The target is a Nudix hydrolase domain-containing protein from Planctomycetota.

Target sequence: MNELSHRIKVFVFRMREARPDYLLLRGAQGLESFWGPVHGPVGFGEQLESAIQREVKDDVGIARPLDVIDLRMPARWVVGDEEIIEWAYGFRALDAGEQLELDGRWSAFRWAGFSEAYPALELENDRAAIARLHSLLGAA

Starting minibinder: PPPLTLDEAFMLLRRLQSAGYRVRPATAAEAEAARRKLEEIPEGARPYFYRLRRDGRSEILVVLVIARGARSQ

Predicted starting complex, target first:
């Protein structure tokens, strides 16, 4: 029987003149050298809301969201002896830019509107998730 | 080559899916047949087999050697 664990992916966004602006990150090493959202594991016994705030703070230095949006897009993976459920969220940051503090795992960041962010995301399920977020924000 | 961590294996499977592969765990029978062809696996690691399918091609079987958790000390 596989152990079950949880991960999150989190699209940090801000609203600029009523349009969303999305934060994309690129990994510093190896297998993450492509643009994507904040992501990471949910700790044992950790609530999803706490994991979302911790991961965003640890990765890019933003402490509190103005809003968190559940994208309702769980994805299942089987990796070794584990089953991993990955949950997807939107995380609204302050509209006036925040100074980012990138963790060492990330080599670059950029803010991008939807027309730029969508094709920049290499993973198909990341593109599907940001499209759902964009639609929920009423900007589609 | 050294075994993958769980995180590295997860990221590799994500990259394979991004490259257009449909990925599933191999069945027990497929894994057993493939395991007989493997060289010795480092202590503390285990092989895991996945079937990959890409449009227009036959399924292939790949192995990921993943480090198991260390002892609790």
């Amino acid at each position: 029987m596989n152990e079950l664990s949880h991960r999150i992916k989190v699209f940090v966004f801000r609203m600029r003149e009523a349009r969303p602006d999305y934060l994309l990150l690129r990994g510093a090493q190896g297998l993450e050298s492509f643009w994507g959202p904040v992501h990471g594991p949910v700790g044992f016994g950790e609530q999803l809301e706490s994991a979302i705030q911790r991961e965003v703070k640890d990765d890019v230095g933003i402490a509190r969201p103005l809003d968190v949006i559940d994208l309702r897009m769980p994805a299942r993976w089987v990796v070794g002896d584990e089953e991993i459920i990955e949950w997807a969220y939107g995380f609204r940051a302050l509209d006036a830019g925040e100074q980012l503090e990138l963790d060492g795992r990330w080599s670059a960041f950029r803010w991008a509107g939807f027309s730029e962010a969508y094709p920049a995301l290499e993973l198909e399920n990341d593109r599907a998730a940001i499209a759902r977020l964009h639609s929920l924000l009423g900007a589609a | 080559p050294p075994p993958l961590t769980l995180d590295e294996a997860f990221m590799l499977l994500r990259r394979l899916q991004s490259a257009g592969y449909r990925v599933r765990p191999a069945t027990a029978a497929e894994a057993e047949a493939a395991r007989r062809k493997l060289e010795e696996i480092p202590e503390g690691a285990r092989p895991y087999f996945y079937r990959l399918r890409r449009d227009g091609r036959s399924e292939i079987l790949v192995v990921l050697v993943i480090a198991r958790g260390a002892r609790s000390q």

All structures and outcomes here were computed, with each effect coming from a comparison of modelled interfaces, and nothing was measured.

The first trial made the binder mutation p.Phe10Trp, and predicted affinity was much higher. Phe10, in the first helix, had rested against the target's Arg7, Trp77, Val79 and Ile84. Tryptophan kept those partners and also reached Glu86, so its larger ring probably filled this patch of strand surface more completely.

Nearby, binder Met11 picked up target Phe34 and let go of His39, while binder Gln17 gained a hydrogen bond to Asn125. Salt bridges from binder Asp7 to target Arg7 and from binder Arg14 to target Asp126 disappeared. The Trp10 design became the baseline.

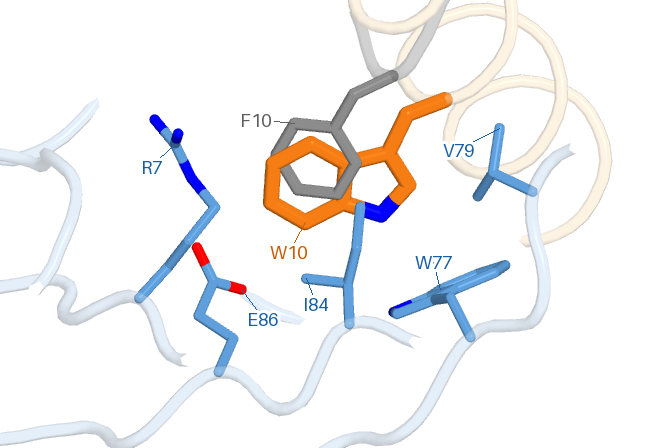
The p.Phe10Trp site, with the old side chain in gray, the new one in orange, and target Arg7, Trp77, Val79, Ile84 and Glu86 in blue. Throughout, dashed lines are the polar contacts of just the one model drawn; the discussion ignores those that don't recur across predictions.

Trial 2 combined p.Leu13Ile, p.Arg14Glu and p.Arg71Val and was predicted to bind more weakly. In the first helix, Leu13 had touched target Trp77 and Val79, whereas isoleucine reached only Val79. Glu14 still lay against Trp77 and Leu123 but put a negative charge near the target's Glu86, and binder Gln17 lost its hydrogen bond to Asn125. Loop position 71 had no lasting contact either way. Poorer packing and charge repulsion were both plausible causes, and the baseline stayed as it was.

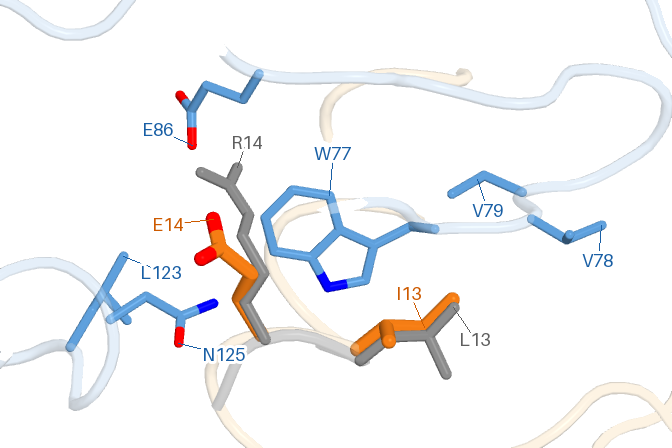
The mutations p.Arg14Glu and p.Leu13Ile, with target Trp77, Val79, Glu86 and Leu123.

In trial 3, p.Ala9Leu, p.Arg14Gln and p.Gln17His together left predicted affinity about the same. All three sat in the first helix. Leu9 packed against target Val79, which alanine had only grazed, and Gln14 kept arginine's contacts with Trp77 and Leu123. His17 preserved the Trp77 contact and the Asn125 hydrogen bond while adding Glu124. The extra contacts brought no net benefit, and the set was not kept.

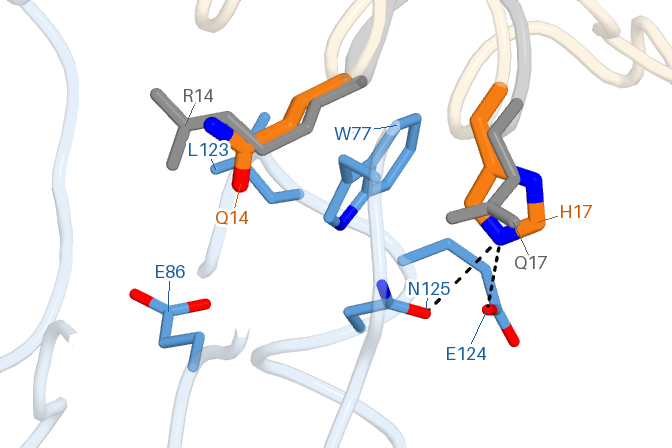
The mutations p.Gln17His and p.Arg14Gln, with target Trp77, Leu123, Glu124 and Asn125.

Trial 4, p.Arg14Leu alone, was a predicted loss. Leucine touched target Trp77 and Leu123 just as arginine had, but binder Gln17 no longer bonded to Asn125, and the return of the salt bridge between binder Asp7 and target Arg7 did not compensate. With polar target residues close by, position 14 may have suited a long chain with a polar tip better than a purely hydrophobic one. Arg14 stayed.

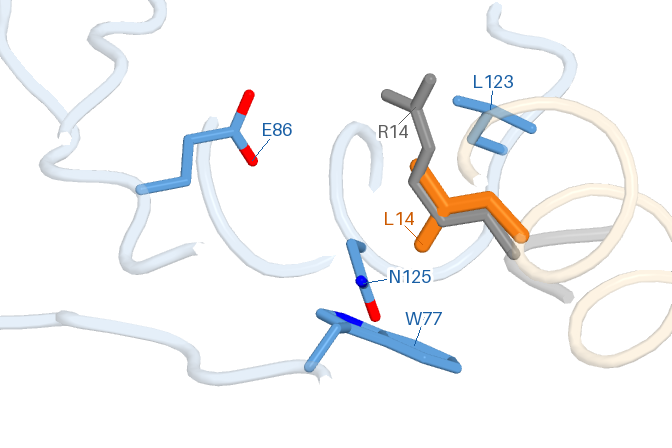
The p.Arg14Leu site beside target Trp77, Glu86, Leu123 and Asn125.

Next came p.Arg68Lys in trial 5, which was predicted to be harmless. This loop arginine had formed a salt bridge with target Asp81 in the starting design, but had no stable partner in the Trp10 baseline. Lysine kept the charge, found no partner either, and was not adopted.

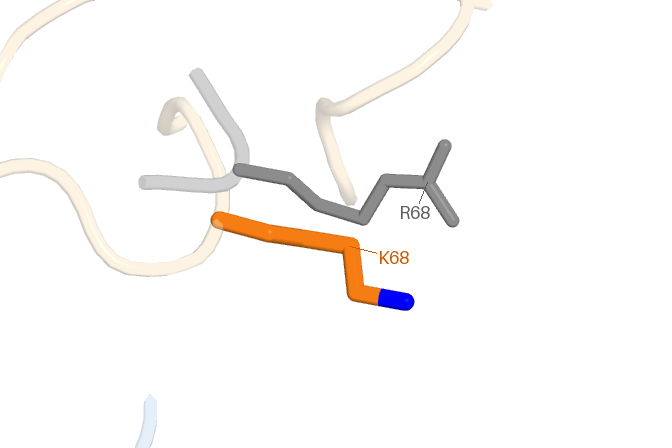
The p.Arg68Lys site, with no target residue near enough to draw.

Trial 6 brought in p.Leu6Phe, p.Gln17Asn and p.Glu32Ala, and the design was predicted to bind more tightly. Near the start of the first helix, Phe6 kept leucine's contacts with target Val79 and Glu82 and extended to Ile84. The shorter Asn17 stayed against Trp77 but gave up the hydrogen bond to Asn125. Binder position 32, in the second helix, had no consistent contact before or after.

Broader coverage of the hydrophobic patch by Phe6 was the likeliest explanation, although no variant isolated it. All three mutations were carried into the new baseline.

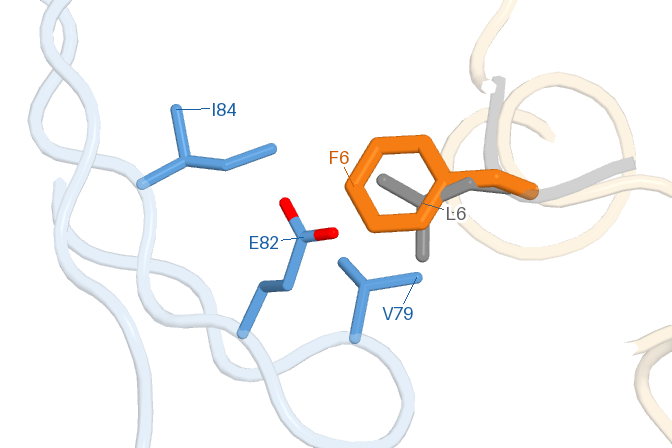
The p.Leu6Phe site against target Val79, Glu82 and Ile84.

Trial 7 tested p.Arg14Gln on its own, with essentially no change in predicted affinity. Glutamine again matched arginine's packing on target Trp77 and Leu123. A positive charge therefore seemed unnecessary here, and a neutral polar side chain sufficed. The baseline retained Arg14.

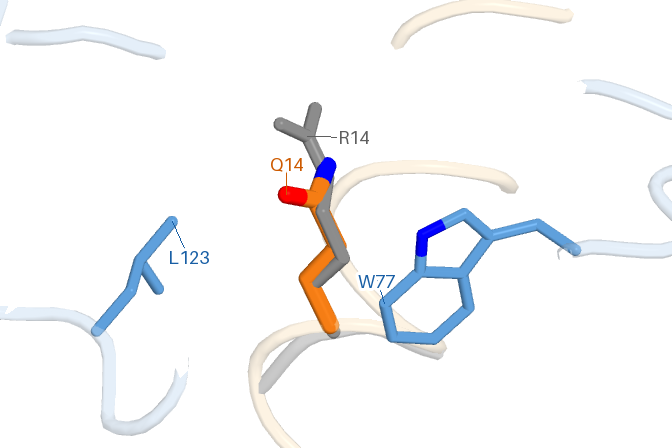
The p.Arg14Gln site next to target Trp77 and Leu123.

With p.Ala9Pro in trial 8, the binder was predicted to bind far worse. Ala9 had only brushed target Val79, yet the proline variant could not be placed reliably on the target. Proline lacks the backbone NH needed for helical hydrogen bonding, so it probably distorted the helix right beside Trp10. Alanine remained.

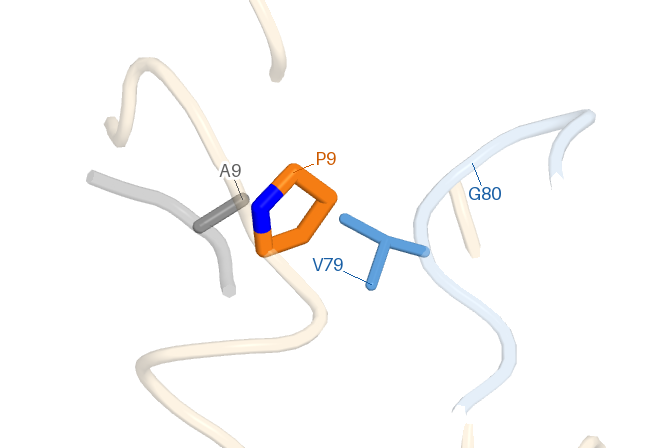
The p.Ala9Pro variant laid onto the baseline's pose, near target Val79 and Gly80.

Trial 9 made p.Phe6Ala, p.Trp10Arg and p.Asn17Gly, a large predicted loss. No dependable binding pose emerged. The set removed the aromatic rings that had covered target Val79 and Ile84, put a positive charge where Trp10 had lain against target Arg7, and replaced a Trp77 contact with glycine, which tends to destabilize helices. Any of these could have contributed, and none was kept.

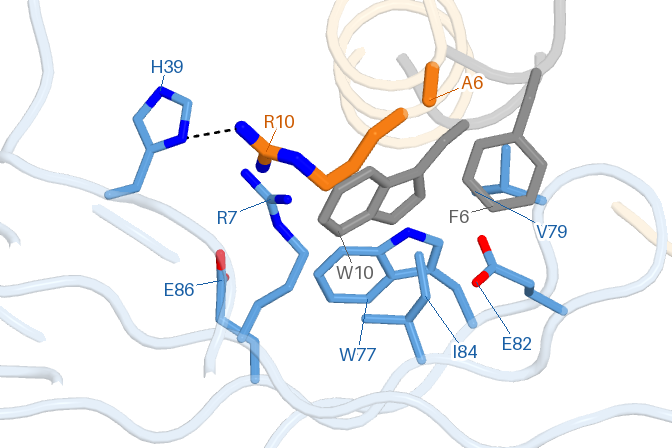
The mutations p.Trp10Arg and p.Phe6Ala, with target residues including Arg7, Trp77, Val79, Glu82 and Ile84.

The mutation in trial 10, p.Ala29Glu, was predicted to be neutral. Neither side chain at this position in the second helix engaged the target, which probably explained why the added charge mattered so little. The baseline was unchanged.

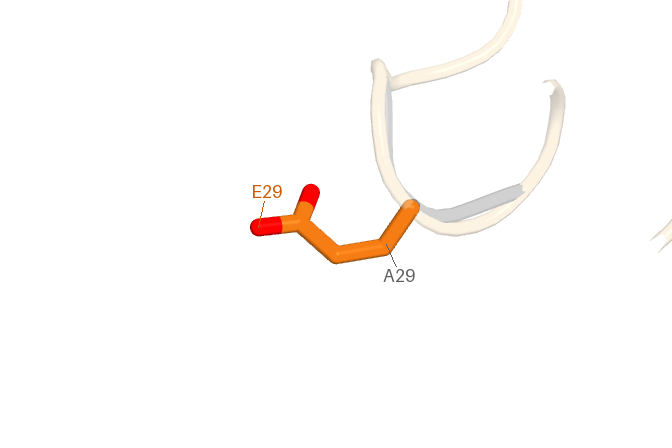
The p.Ala29Glu site, with no target residue close enough to show.

For p.Glu8Gln, p.Arg15Ser and p.Arg71Glu in trial 11, predicted affinity was lower. Gln8 packed on target Leu31 as glutamate had. Arg15, in the first helix, had formed a salt bridge with target Glu122, while the short serine only skimmed Leu123. Loop residue Arg71, which in this baseline paired with target Glu82, became a like-charged residue that hardly touched it.

New contacts from binder Met11 to target Leu123 and from binder Ser72 to target Arg7 apparently did not make up for the lost salt bridges. The set was dropped.

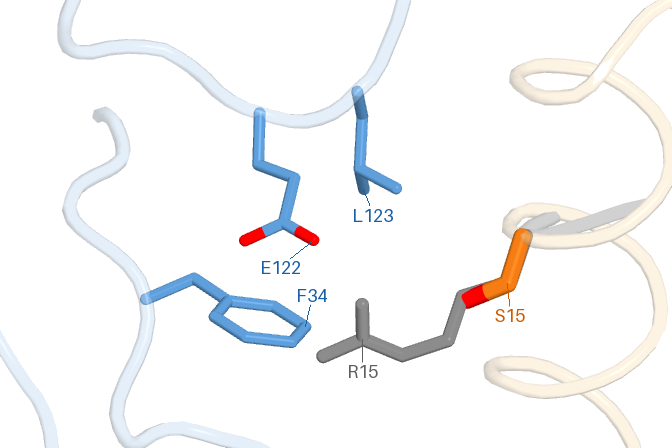
The p.Arg15Ser site with target Phe34, Glu122 and Leu123.

Trial 12 took p.Glu8Gln alone, and it was predicted to bind about as well as the baseline. The contact with target Leu31 persisted, as expected for a similarly shaped side chain against a nonpolar partner. This pointed to Arg15, Arg71 or both as the source of the previous loss. Glu8 was left in place.

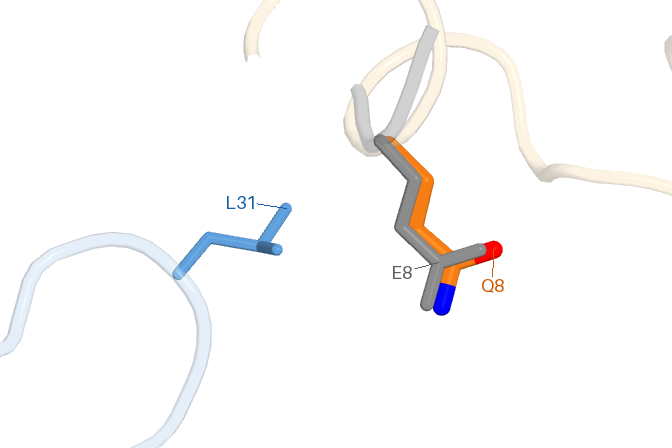
The p.Glu8Gln site beside target Leu31.

In trial 13, p.Glu8Lys, p.Leu13His and p.Ile66Val were together predicted to be very harmful. The modelled complex was too uncertain for new contacts to be read. Previously, Glu8 had touched target Leu31, Leu13 had packed on Trp77 and Val79, and Ile66, in the third strand, had only just reached Gly80. A polar histidine on that hydrophobic surface was a reasonable suspect, but the charge reversal at position 8 and the smaller Val66 could not be excluded. All were discarded.

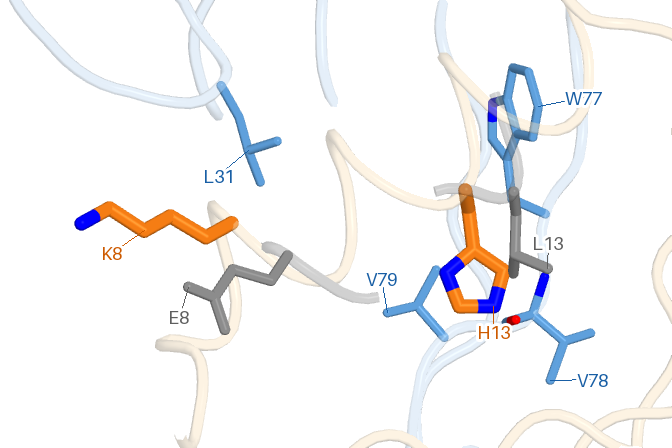
The mutations p.Leu13His and p.Glu8Lys, with target Leu31, Trp77, Val78 and Val79.

Trial 14 introduced p.Trp10Pro, p.Arg46Val and p.Tyr50Leu, and the result was predicted to bind much more weakly. Again there was no trustworthy pose. Proline removed the central tryptophan and probably disturbed its helix. In the second strand, Arg46 had formed a salt bridge with target Asp81, and Tyr50 had hydrogen-bonded to the backbone of Val78 and Gly80. Valine has no charge and leucine no hydroxyl to take over those roles. The individual costs could not be separated, and the baseline stood.

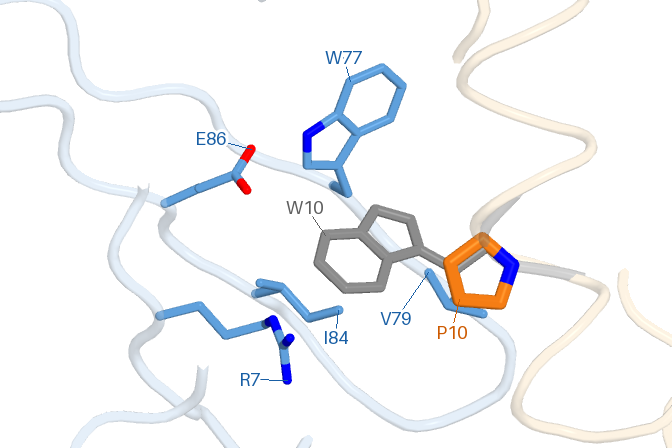
The p.Trp10Pro variant superimposed on the baseline's pose, with target Arg7, Trp77, Val79, Ile84 and Glu86.

Trial 15 was p.Leu13Ile by itself, and predicted affinity fell sharply. Isoleucine still touched target Trp77 and Val79, and the only contact lost was the salt bridge from binder Arg71 to target Glu82, so the contacts did not readily explain the size of the drop. Isoleucine branches closer to the backbone and suits helices less well than leucine, which may have altered the fit. Leu13 was retained.

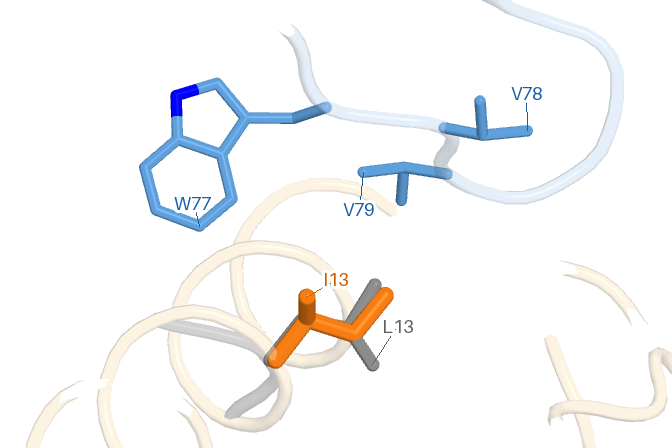
The p.Leu13Ile site against target Trp77, Val78 and Val79.

Predicted binding hardly moved with p.Pro3Val in trial 16. This position lay in the loop before the first helix, and neither residue held a contact with the target. Valine was not carried forward.

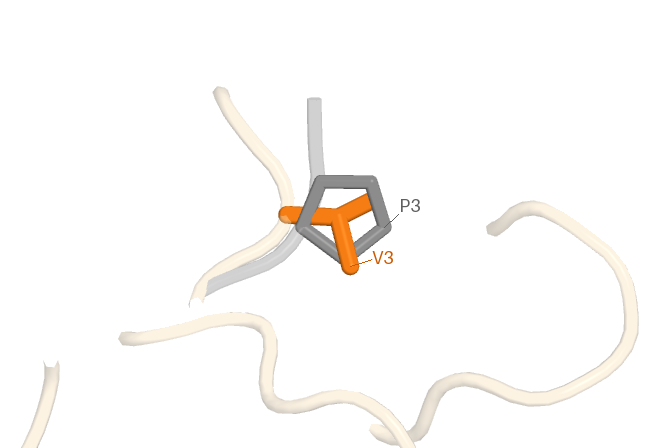
The p.Pro3Val site, with no target residue within drawing range.

Trial 17, p.Ala67Arg, gave neither a predicted gain nor a loss. Like alanine, the long arginine at this third-strand position found no regular partner on the target, so added positive charge alone seemed to offer nothing. Ala67 stayed.

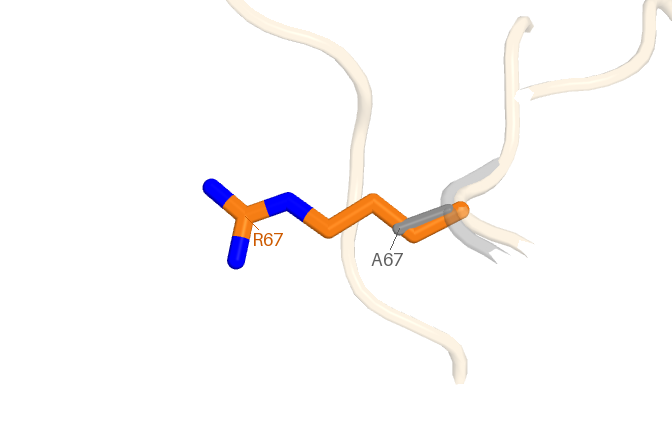
The p.Ala67Arg site, with no target residue nearby to display.

The best design overall was the one from trial 6, carrying p.Leu6Phe, p.Phe10Trp, p.Gln17Asn and p.Glu32Ala. It was predicted to bind far better than the starting minibinder, with a confidently modelled interface.

Final sequence: PPPLTFDEAWMLLRRLNSAGYRVRPATAAEAAAARRKLEEIPEGARPYFYRLRRDGRSEILVVLVIARGARSQ

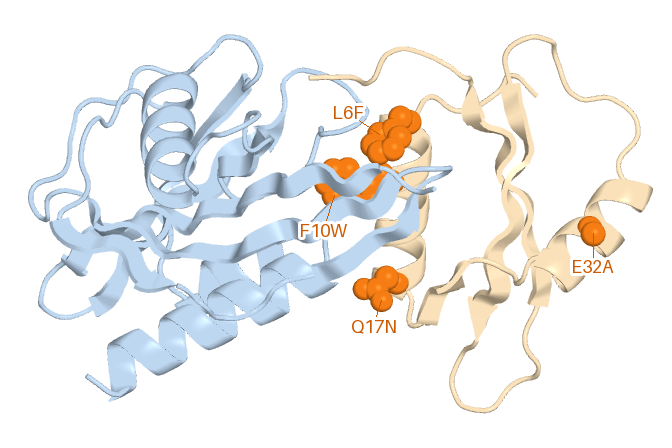
The whole final complex, with the target in pale blue, the binder in pale orange, and side chains that differ from the start as orange spheres.

Taken together, the predictions favored an intact helix laying large hydrophobic side chains across the target's Trp77, Val79 and Ile84. Tryptophan at binder position 10 had the clearest support, along with leucine at 13, while phenylalanine at 6 was favored only as part of a group. Position 14, against Trp77 and Leu123, did best with arginine or glutamine, and Met11 covered target Leu31 and Phe34.

Around that core, the modelled interface paired binder Arg15, Arg46 and Arg71 with target Glu122, Asp81 and Glu82, respectively. Binder Tyr48 hydrogen-bonded to Asp81, Tyr50 to the backbone of Val78 and Gly80, and Ser18 to the backbone of Glu124. None of these was changed singly, so their individual value remained uncertain. The substitutions tried alone at binder positions 3, 29, 67 and 68, which made no stable contacts, mattered little.

The predictions argued against proline within the first helix, isoleucine at 13 and leucine at 14. On the weaker evidence of combined mutations, they also disfavored stripping the aromatics from 6 and 10, putting a polar residue at 13, and placing acidic side chains near the target's Glu82 or Glu86.